Biochemist: The target is a SpoVG family protein from Fibrobacter: MMDGIPLSVSVKPVRTMGDVLGFATADVGGIVRLRSIRVRQTPTGRIYAEFPHVPGGRNGDYYHALDSRFAFRLDRACAAAYRQAIAEEAERKNYTEQP

The starting binder is a nanobody, numbered sequentially along its chain: QVKLQESGGGLVQPGESLTLSCAVSVRGLPVLLLGWYRQAPGKQREMVASIWIEGHEDYLDSVKGRFTVSRDNTKNTVKLQMNSLKPEDTAIYYCNAIILVGRRFKRYWGQGTQVTVSS

Computed backbone of the complex, before any changes:
């Protein structure tokens, strides 16, 4: 496992059916915050981070990872943060659904 | 109406195998997580294994390599294959699910099925 630059990710899940699962914010090294990252799934279900694109024009990223190991690490962190966000909400609501 | 129905528990000898199964009665709702918790007398309930809709699996360390979780997303069923059972695996096993209901992620539990491993 790569023990490089600290990476902290939070995900706000979307509540619709589709291939966009949520939006992520990533703090990199405690010095850069990346916003508007889409957390998406492939048709096979794999979860990945999609960097924000220039609207209405060429498909270009406003920013992206240059290091493939970091990009993979970000994908995994987004997937884990998504799952954690769902689980945390489910834990808070369970007592209201049980008489 | 969400209902979780467990089956497959029982009494076995150490080293034997059991398969637990759970069906989730829900139509048209995303079942994000399916899994198994267990509780032995006098102990806290603990996660044993779970499987997310995209296939990510999590296991309790003490069951890794012996237990395998799987799900059928078409039928919304989850199975737990328990091999090389030990007396310390004795517990009530509870199916659980996280489902998106009314735009909220909600956790649901089954009634439990007893697994007893004794010589």
């Amino acid at each position: 496992m790569m023990d490089g630059i600290p990476l902290s990710v939070s995900v706000k899940p979307v509540r619709t059916m589709g291939d966009v699962l949520g939006f992520a914010t990533a703090d990199v090294g405690g010095i850069v915050r990346l916003r508007s990252i889409r957390v998406r799934q492939t048709p096979t279900g794999r979860i990945y981070a999609e960097f924000p694109h220039v609207p209405g024009g060429r498909n270009g990223d406003y920013y992206h990872a240059l290091d493939s190991r970091f990009a993979f690490r970000l994908d995994r962190a987004c997937a884990a943060a998504y799952r954690q966000a769902i689980a945390e909400e489910a834990e808070r609501k369970n007592y209201t659904e049980q008489p | 109406q969400v209902k979780l129905q467990e089956s497959g528990g029982g009494l076995v000898q150490p080293g034997e195998s059991l398969t637990l199964s759970c069906a989730v009665s829900v139509r048209g709702l995303p079942v994000l997580l399916l899994g198994w918790y267990r509780q032995a007398p006098g102990k806290q309930r603990e996660m044993v294994a779970s499987i997310w809709i995209e296939g990510h699996e999590d296991y309790l360390d003490s069951v890794k390599g012996r237990f395998t979780v799987s799900r059928d997303n078409t039928k919304n069923t989850v199975k737990l294959q328990m091999n090389s059972l030990k007396p310390e695996d004795t517990a009530i096993y509870y199916c659980n699910a996280i489902i998106l209901v009314g735009r909220r992620f909600k956790r649901y539990w089954g009634q439990g099925t007893q697994v007893t491993v004794s010589s």

Structural biologist: However plausible they seem, the structures and binding effects here are all computed, not measured.

Biochemist: The first trial is Glu54Ile/Arg107Ile. Binder Glu54, in CDR2, rests against target Gly45 and Ile47 and forms a salt bridge with target Arg83. Binder Arg107, in CDR3, pairs with target Glu91. Is predicted binding weaker or stronger?

Structural biologist: Far weaker, with no reliable placement on the target. Isoleucine can form neither salt bridge, which probably explains it, though the two losses can't be separated. The starting design remains the template, the best so far, on which each trial builds.

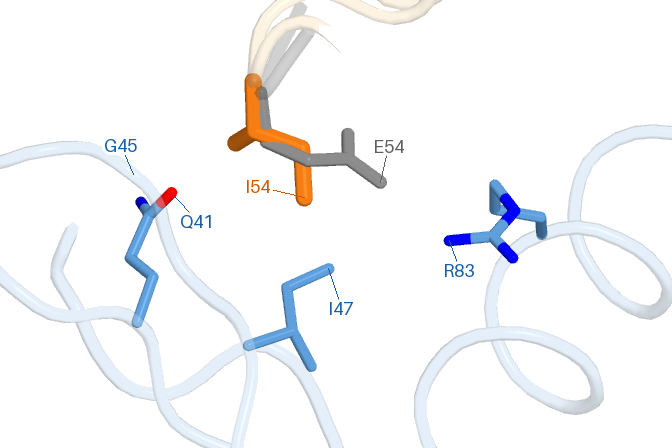
Glu54Ile overlaid on the earlier pose near target Ile47 and Arg83, with the old side chain gray, the new one orange and target residues blue. These views use one predicted model apiece and draw its polar contacts as dashes; the description keeps to bonds found in a majority of the models.

Biochemist: Binder Ile53 has no consistent target contact, while binder Arg103 lies against target Arg15 and makes a backbone hydrogen bond to it. What's Ile53Leu/Arg103Gly likely to do to binding?

Structural biologist: Likely enhance it, and this becomes the template. In the binder, Leu53 also lacks a consistent contact, Gly103 keeps the hydrogen bond, and Leu100 now meets target Arg15. Removing a positive charge beside that arginine may help, but neither change is tested alone.

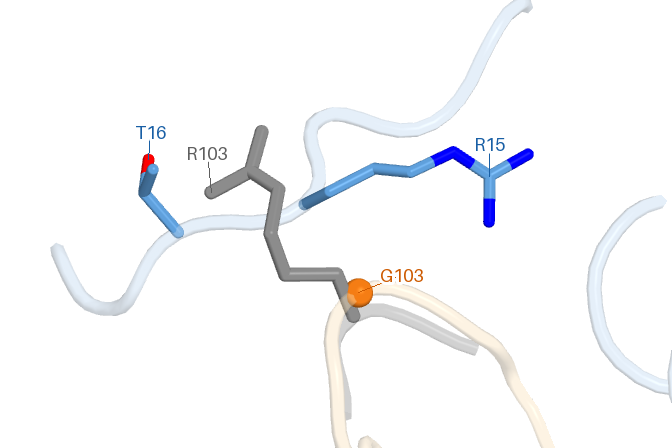
Arg103Gly beside target Arg15 and Thr16.

Biochemist: In CDR3, binder Phe105 sits among target Pro13, Arg15, Ile86 and Glu89, with a backbone hydrogen bond to the last. Binder Lys106 grazes target Ala90. Does Phe105Ile/Lys106Thr make the modelled association less stable?

Structural biologist: Yes, it is predicted to be less stable. Ile105 touches target Arg15, Ile86, Glu89 and Ala90 but loses Pro13 and the hydrogen bond, while Thr106 skims target Asn94 and Glu97. Two other hydrophobic contacts disappear: binder Pro30 with target Met17, and binder Ile98 with target Ile86. Isoleucine may be a poor substitute for the flat ring, though threonine could contribute.

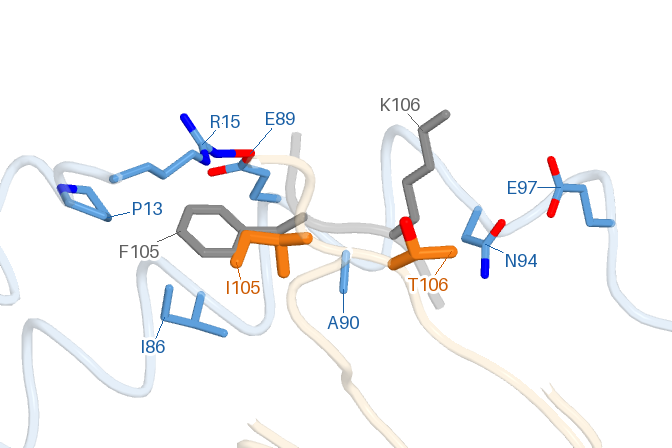
Phe105Ile/Lys106Thr with target Pro13, Arg15, Ile86, Glu89, Ala90, Asn94 and Glu97.

Biochemist: Briefly, starting from those same template contacts: Phe105Leu/Lys106Leu and binding?

Structural biologist: The prediction is that they impair it. Leu106 reaches target Lys93, and Leu105 touches target Ile86, Glu89 and Ala90 but loses Pro13, Arg15 and the hydrogen bond. The same binder Pro30 and Ile98 contacts go. Leucine seems to hold the target's helix without spanning across to its Pro13.

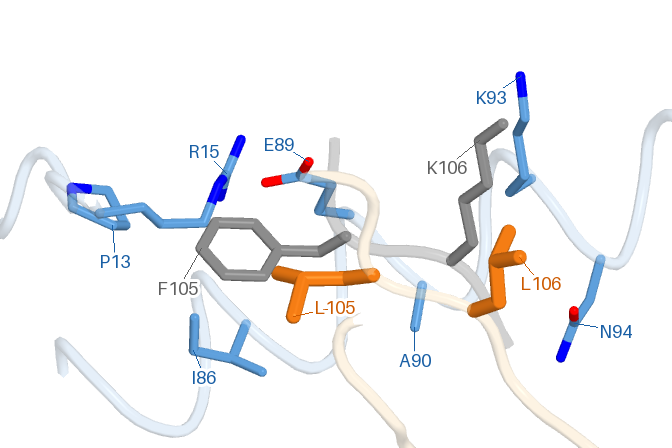
Phe105Leu/Lys106Leu with target Pro13, Arg15, Ile86, Glu89, Ala90 and Lys93.

Biochemist: With Phe105Leu alone, replacing the ring between target Pro13 and that helix, is the binder expected to attach better than before?

Structural biologist: No, it is expected to attach less well. Leu105 again touches only target Ile86, Glu89 and Ala90, and the same losses follow, although binder Arg107 gains packing against target Glu91. Replacing the ring is therefore enough to do harm with binder Lys106 intact.

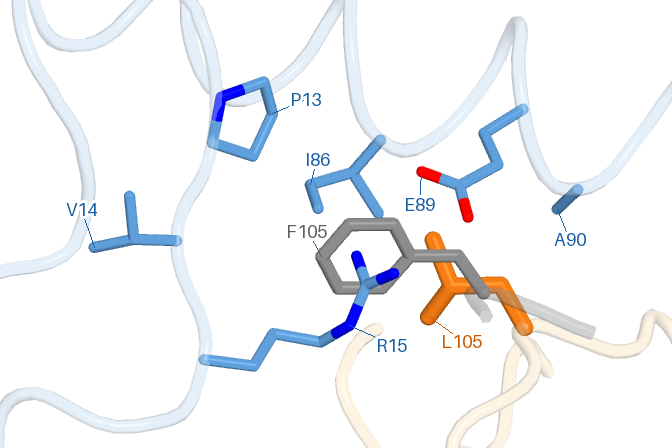
Phe105Leu among target Pro13, Arg15, Ile86, Glu89 and Ala90.

Biochemist: Phe105Thr puts a small polar residue into that same site. Weaker or stronger?

Structural biologist: Much weaker, by prediction. Thr105 hydrogen-bonds to target Glu89 but touches only that residue and target Ile86, and the binder's Pro30 and Ile98 lose the same contacts again. A polar bond apparently can't replace the broad surface that phenylalanine buries.

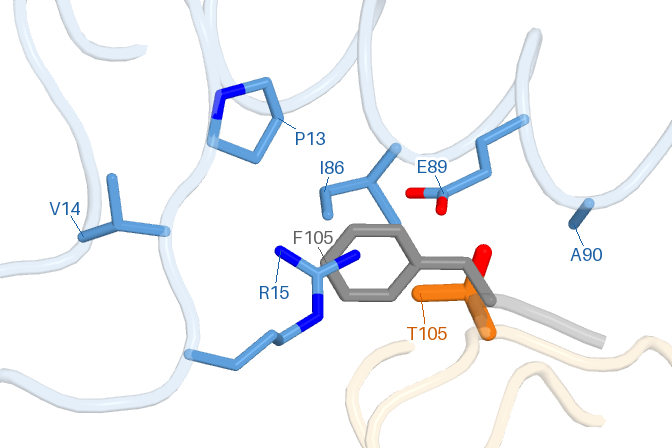
Phe105Thr among target Pro13, Arg15, Ile86 and Glu89.

Biochemist: Binder Arg107 has its salt bridge to target Glu91. Does Arg107Asn make the association less stable?

Structural biologist: Yes, the computed association is less stable. Asn107 hydrogen-bonds to the backbone of target Ala90 and rests against it and target Asn94. The salt bridge is gone, as are those binder Pro30 and Ile98 contacts. A short, neutral amide seems unable to make up for the charge pair.

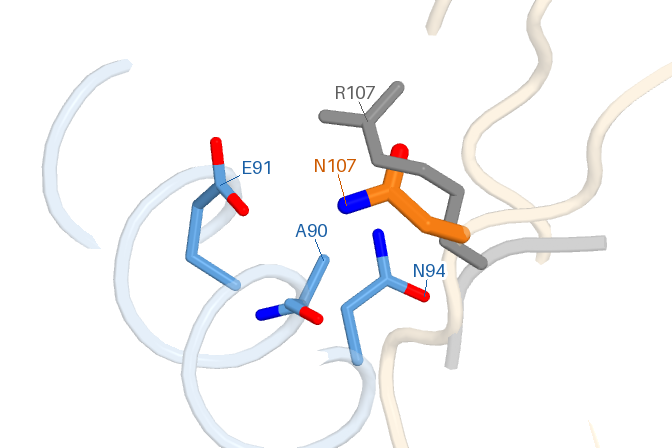
Arg107Asn near target Ala90, Glu91 and Asn94.

Biochemist: Binder Gly103 makes a backbone hydrogen bond to target Arg15, which binder Phe105 also touches. What's Gly103Pro/Phe105Asn likely to do to binding?

Structural biologist: Likely diminish it greatly, and no dependable complex emerges. Proline restricts the backbone and has no amide hydrogen to donate, while asparagine gives up the aromatic surface. Either could unseat CDR3.

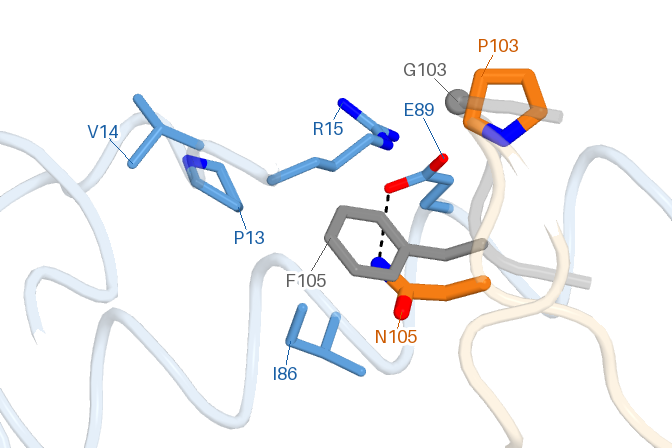
Gly103Pro/Phe105Asn with target Pro13, Arg15, Ile86 and Glu89.

Biochemist: Binder Trp52, in CDR2, lies across target Arg83 and Ile86. Briefly: Trp52Glu and binding?

Structural biologist: It severely impairs predicted binding, leaving the binder's position uncertain. Glutamate could in principle pair with the arginine, but this site probably needs a broad ring to cover the isoleucine and the arginine's hydrocarbon stem.

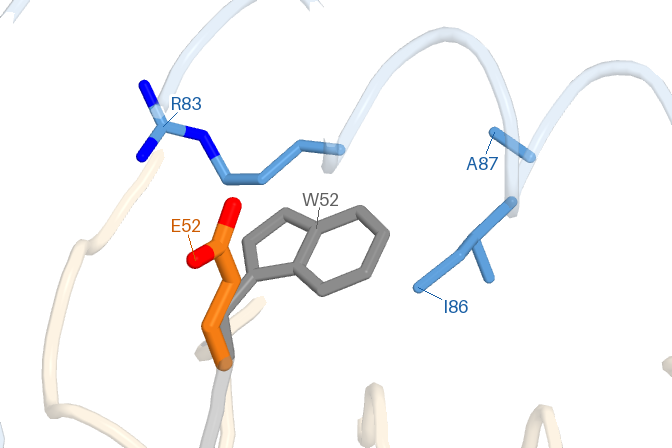
Trp52Glu overlaid on the earlier pose, with target Arg83, Ile86 and Ala87.

Biochemist: Binder Glu54 touches target Ile47 and pairs with target Arg83, against which binder His56 rests. After Glu54Asp/His56Asp, does the binder attach better?

Structural biologist: No, it is predicted to attach far less well, with no trustworthy pose to inspect. Losing the histidine ring or crowding two negative charges together could be responsible, but this pair can't tell us which change matters.

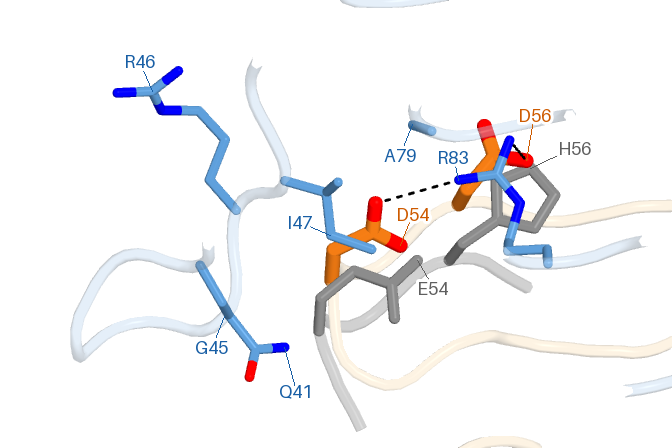
Glu54Asp/His56Asp near target Ile47, Ala79 and Arg83.

Biochemist: Binder Leu100, in CDR3, leans on target Arg15. Weaker or stronger with Leu100Asp?

Structural biologist: Weaker in the model. Asp100 finds no lasting contact, despite being opposite in charge to that arginine. The binder's Pro30 and Ile98 lose target Met17 and Ile86 respectively, and the end of a like-charge encounter between binder Arg104 and target Lys93 doesn't compensate. Nonpolar packing seems more useful here than an acid.

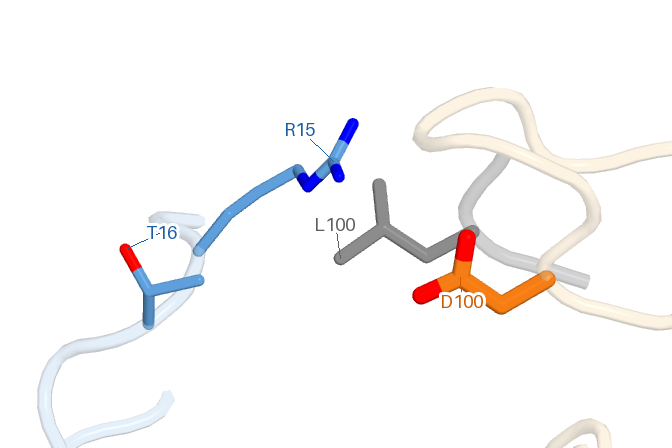
Leu100Asp beside target Arg15 and Thr16.

Biochemist: Binder Gly28, in CDR1, just brushes target Met17, and binder Glu54 still contacts target Ile47 and Arg83. What's Gly28Asn/Glu54Asp likely to do to binding?

Structural biologist: Likely enhance it, so both changes enter the template. Asn28 and Asp54 keep their predecessors' contacts, including the salt bridge. Binder Leu32, Trp52 and Leu53 gain target Tyr82, Ala87 and Gln41 respectively, and binder Arg104 is no longer close to target Lys93. The shorter acid may draw CDR2 inward, though its effect isn't isolated. Aspartate is evidently acceptable here, which casts suspicion on His56Asp in the earlier pair.

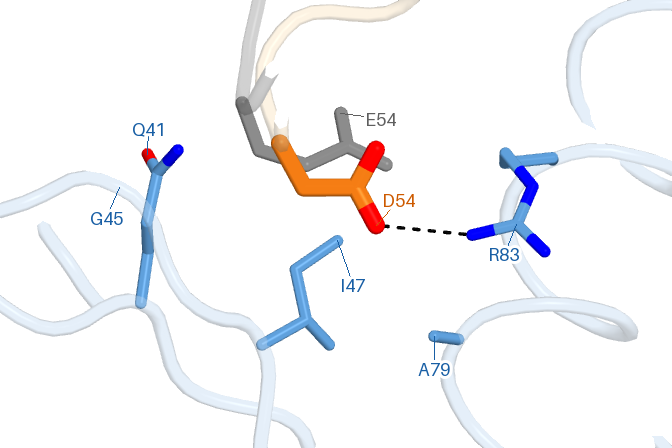
Glu54Asp near target Gln41, Ile47 and Arg83.

Biochemist: Binder Leu29 lightly touches target Met17, and binder Asp54 now holds the bridge to target Arg83. Does Leu29Val/Asp54Glu make the association less stable?

Structural biologist: Yes, predicted stability falls. Val29 has no regular contact. Glu54 keeps the bridge and target Ile47, but the three contacts just gained vanish even with binder Asn28 present. That supports a preference for the shorter acid, although valine may share the blame.

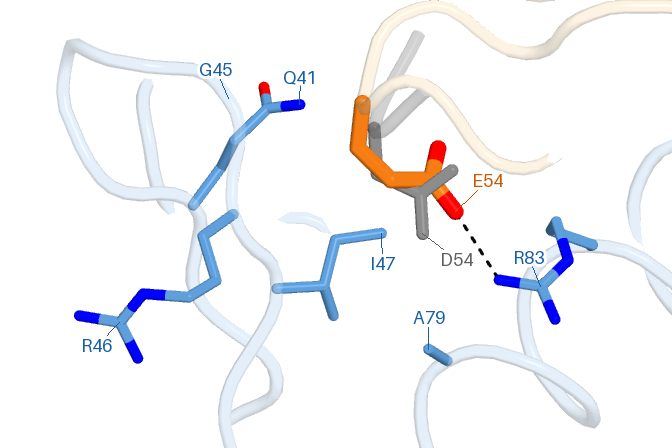
Asp54Glu near target Gln41, Ile47 and Arg83.

Biochemist: Back to binder Arg107, the partner of target Glu91. Briefly: Arg107Lys and binding?

Structural biologist: Essentially no predicted effect, so the template keeps arginine. Lys107 preserves the salt bridge, and binder Arg104 and Lys106 pick up target Tyr95 without evident benefit. Taken with the asparagine result, this suggests that positive charge is what counts.

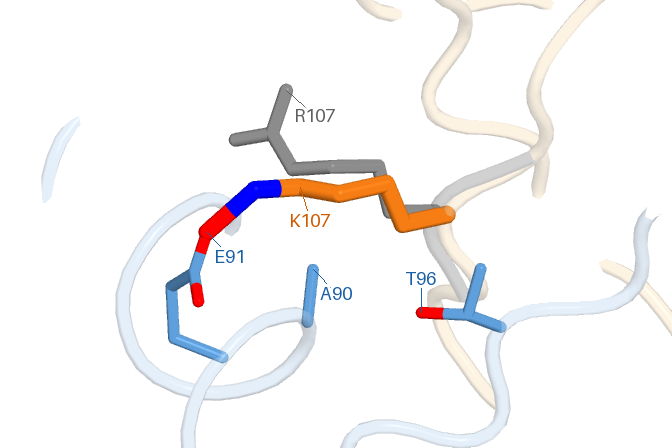
Arg107Lys near target Ala90 and Glu91.

Biochemist: Binder Leu32, in CDR1, sits against target Tyr82 and Ile86. After Leu32Pro, does the binder attach better than before?

Structural biologist: Yes, it is predicted to attach better, and this is the new template. Pro32 keeps only target Ile86, but binder Leu53 trades its packing against target Gln41 for a backbone hydrogen bond to it, and reaches target Ile47. Compact, rigid proline may let the neighbouring CDR2 settle against the target's strands.

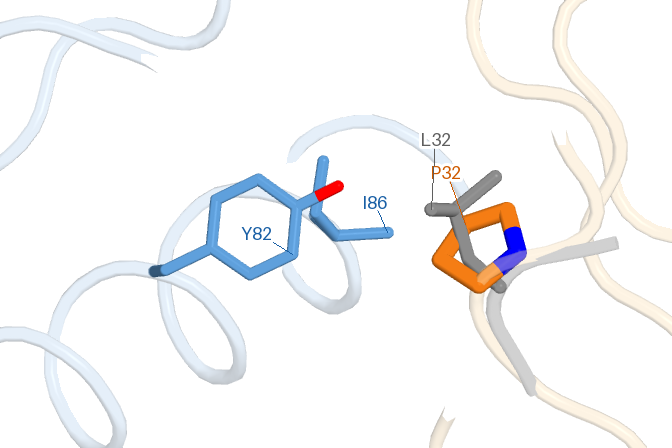
Leu32Pro beside target Tyr82 and Ile86.

Biochemist: Pro32Ile/Leu53Phe replaces that proline on target Ile86 and that leucine on target Gln41 and Ile47. Weaker or stronger?

Structural biologist: Neither: computed binding is about the same, and the template stands. Ile32 touches target Met17 instead, Phe53 spreads over target Met17, Leu21, Ile47 and Tyr82, and binder Leu100 gains target Thr16. However, the hydrogen bond to target Gln41 goes, and binder Trp52 and Phe105 lose target Ala87 and Arg15 respectively. The gains and losses appear to cancel.

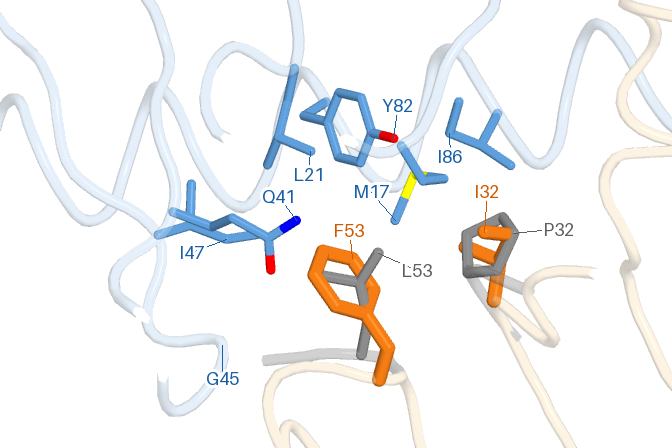
Pro32Ile/Leu53Phe with target Met17, Leu21, Gln41, Ile47, Tyr82 and Ile86.

Biochemist: Binder Trp52 covers target Arg83, Ile86 and Ala87, while binder Lys106 scarcely reaches target Ala90. What's Trp52Tyr/Lys106Met likely to do to binding?

Structural biologist: Likely diminish it sharply. The binder shifts, Tyr52 retains only target Arg83 and Ile86, and Met106 has no stable partner. Binder Phe105 loses its hydrogen bond to target Glu89, and binder Arg107 its bridge to target Glu91. Tryptophan's larger ring may set the binder's orientation, though methionine's part is unresolved.

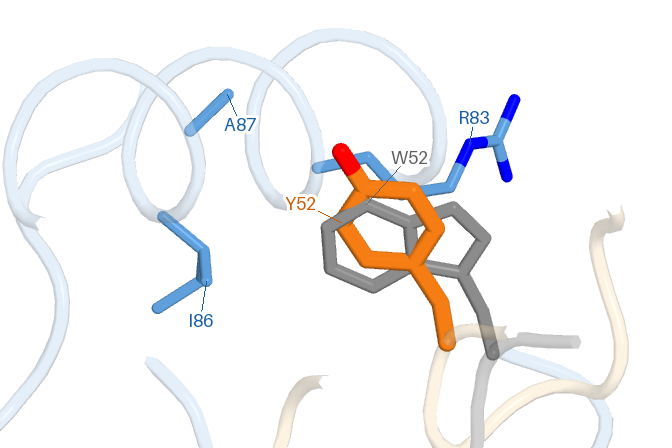
Trp52Tyr against target Arg83, Ile86 and Ala87.

Biochemist: Binder Pro32 rests on target Ile86. Does Pro32Phe make the association less stable?

Structural biologist: Yes, far less stable in the prediction. Phe32 touches target Tyr82 and Ile86, and binder Ile98 gains target Ala87. But binder Pro30 loses target Met17, and binder Leu53 loses target Gln41 and Ile47. The bulky ring may prop the neighbouring loops away from the target.

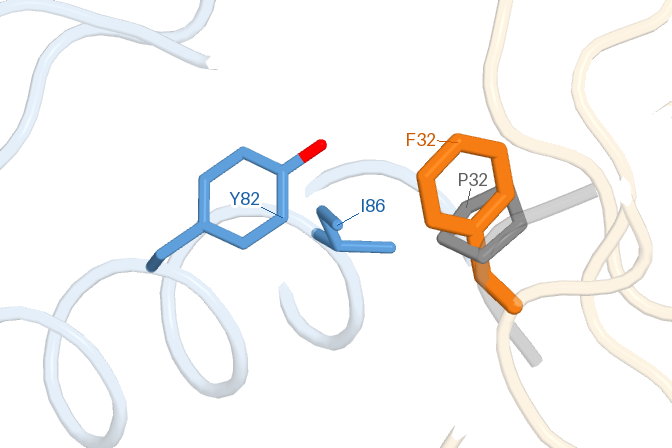
Pro32Phe beside target Tyr82 and Ile86.

Biochemist: Which design comes out best overall?

Structural biologist: The template carrying Gly28Asn/Leu32Pro/Ile53Leu/Glu54Asp/Arg103Gly. It is predicted to bind far better than the start, with a confidently modelled interface. Its sequence is: QVKLQESGGGLVQPGESLTLSCAVSVRNLPVPLLGWYRQAPGKQREMVASIWLDGHEDYLDSVKGRFTVSRDNTKNTVKLQMNSLKPEDTAIYYCNAIILVGGRFKRYWGQGTQVTVSS

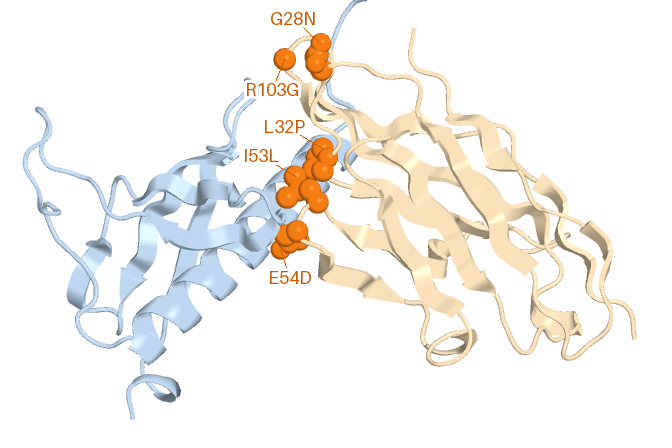
The final complex, with the target pale blue, the binder pale orange and side chains that differ from the start as orange spheres.

Biochemist: So what does this target want from a binder?

Structural biologist: The predictions favor two aromatic anchors around Ile86 on the target's helix: binder Trp52, which also covers target Arg83, and binder Phe105, which spans to target Pro13 and Arg15. They also favor two salt bridges. One runs from an acid at binder position 54, probably best as aspartate, to target Arg83. The other joins arginine or lysine at binder position 107 to target Glu91.

Around these, the favored binder has compact Pro32, His56 against target Arg83, and Leu53 beside target Gln41 and Ile47. Its nonpolar Pro30, Ile98 and Leu100 meet the target's Met17, helix and Arg15 respectively, and its position 103 needs no side chain.

The predictions argue against shrinking either anchor, neutralizing binder position 107, or putting a bulky ring at binder position 32. They also discourage swapping packing residues for acids merely because a target arginine is nearby, as at binder positions 52, 100 and probably 56.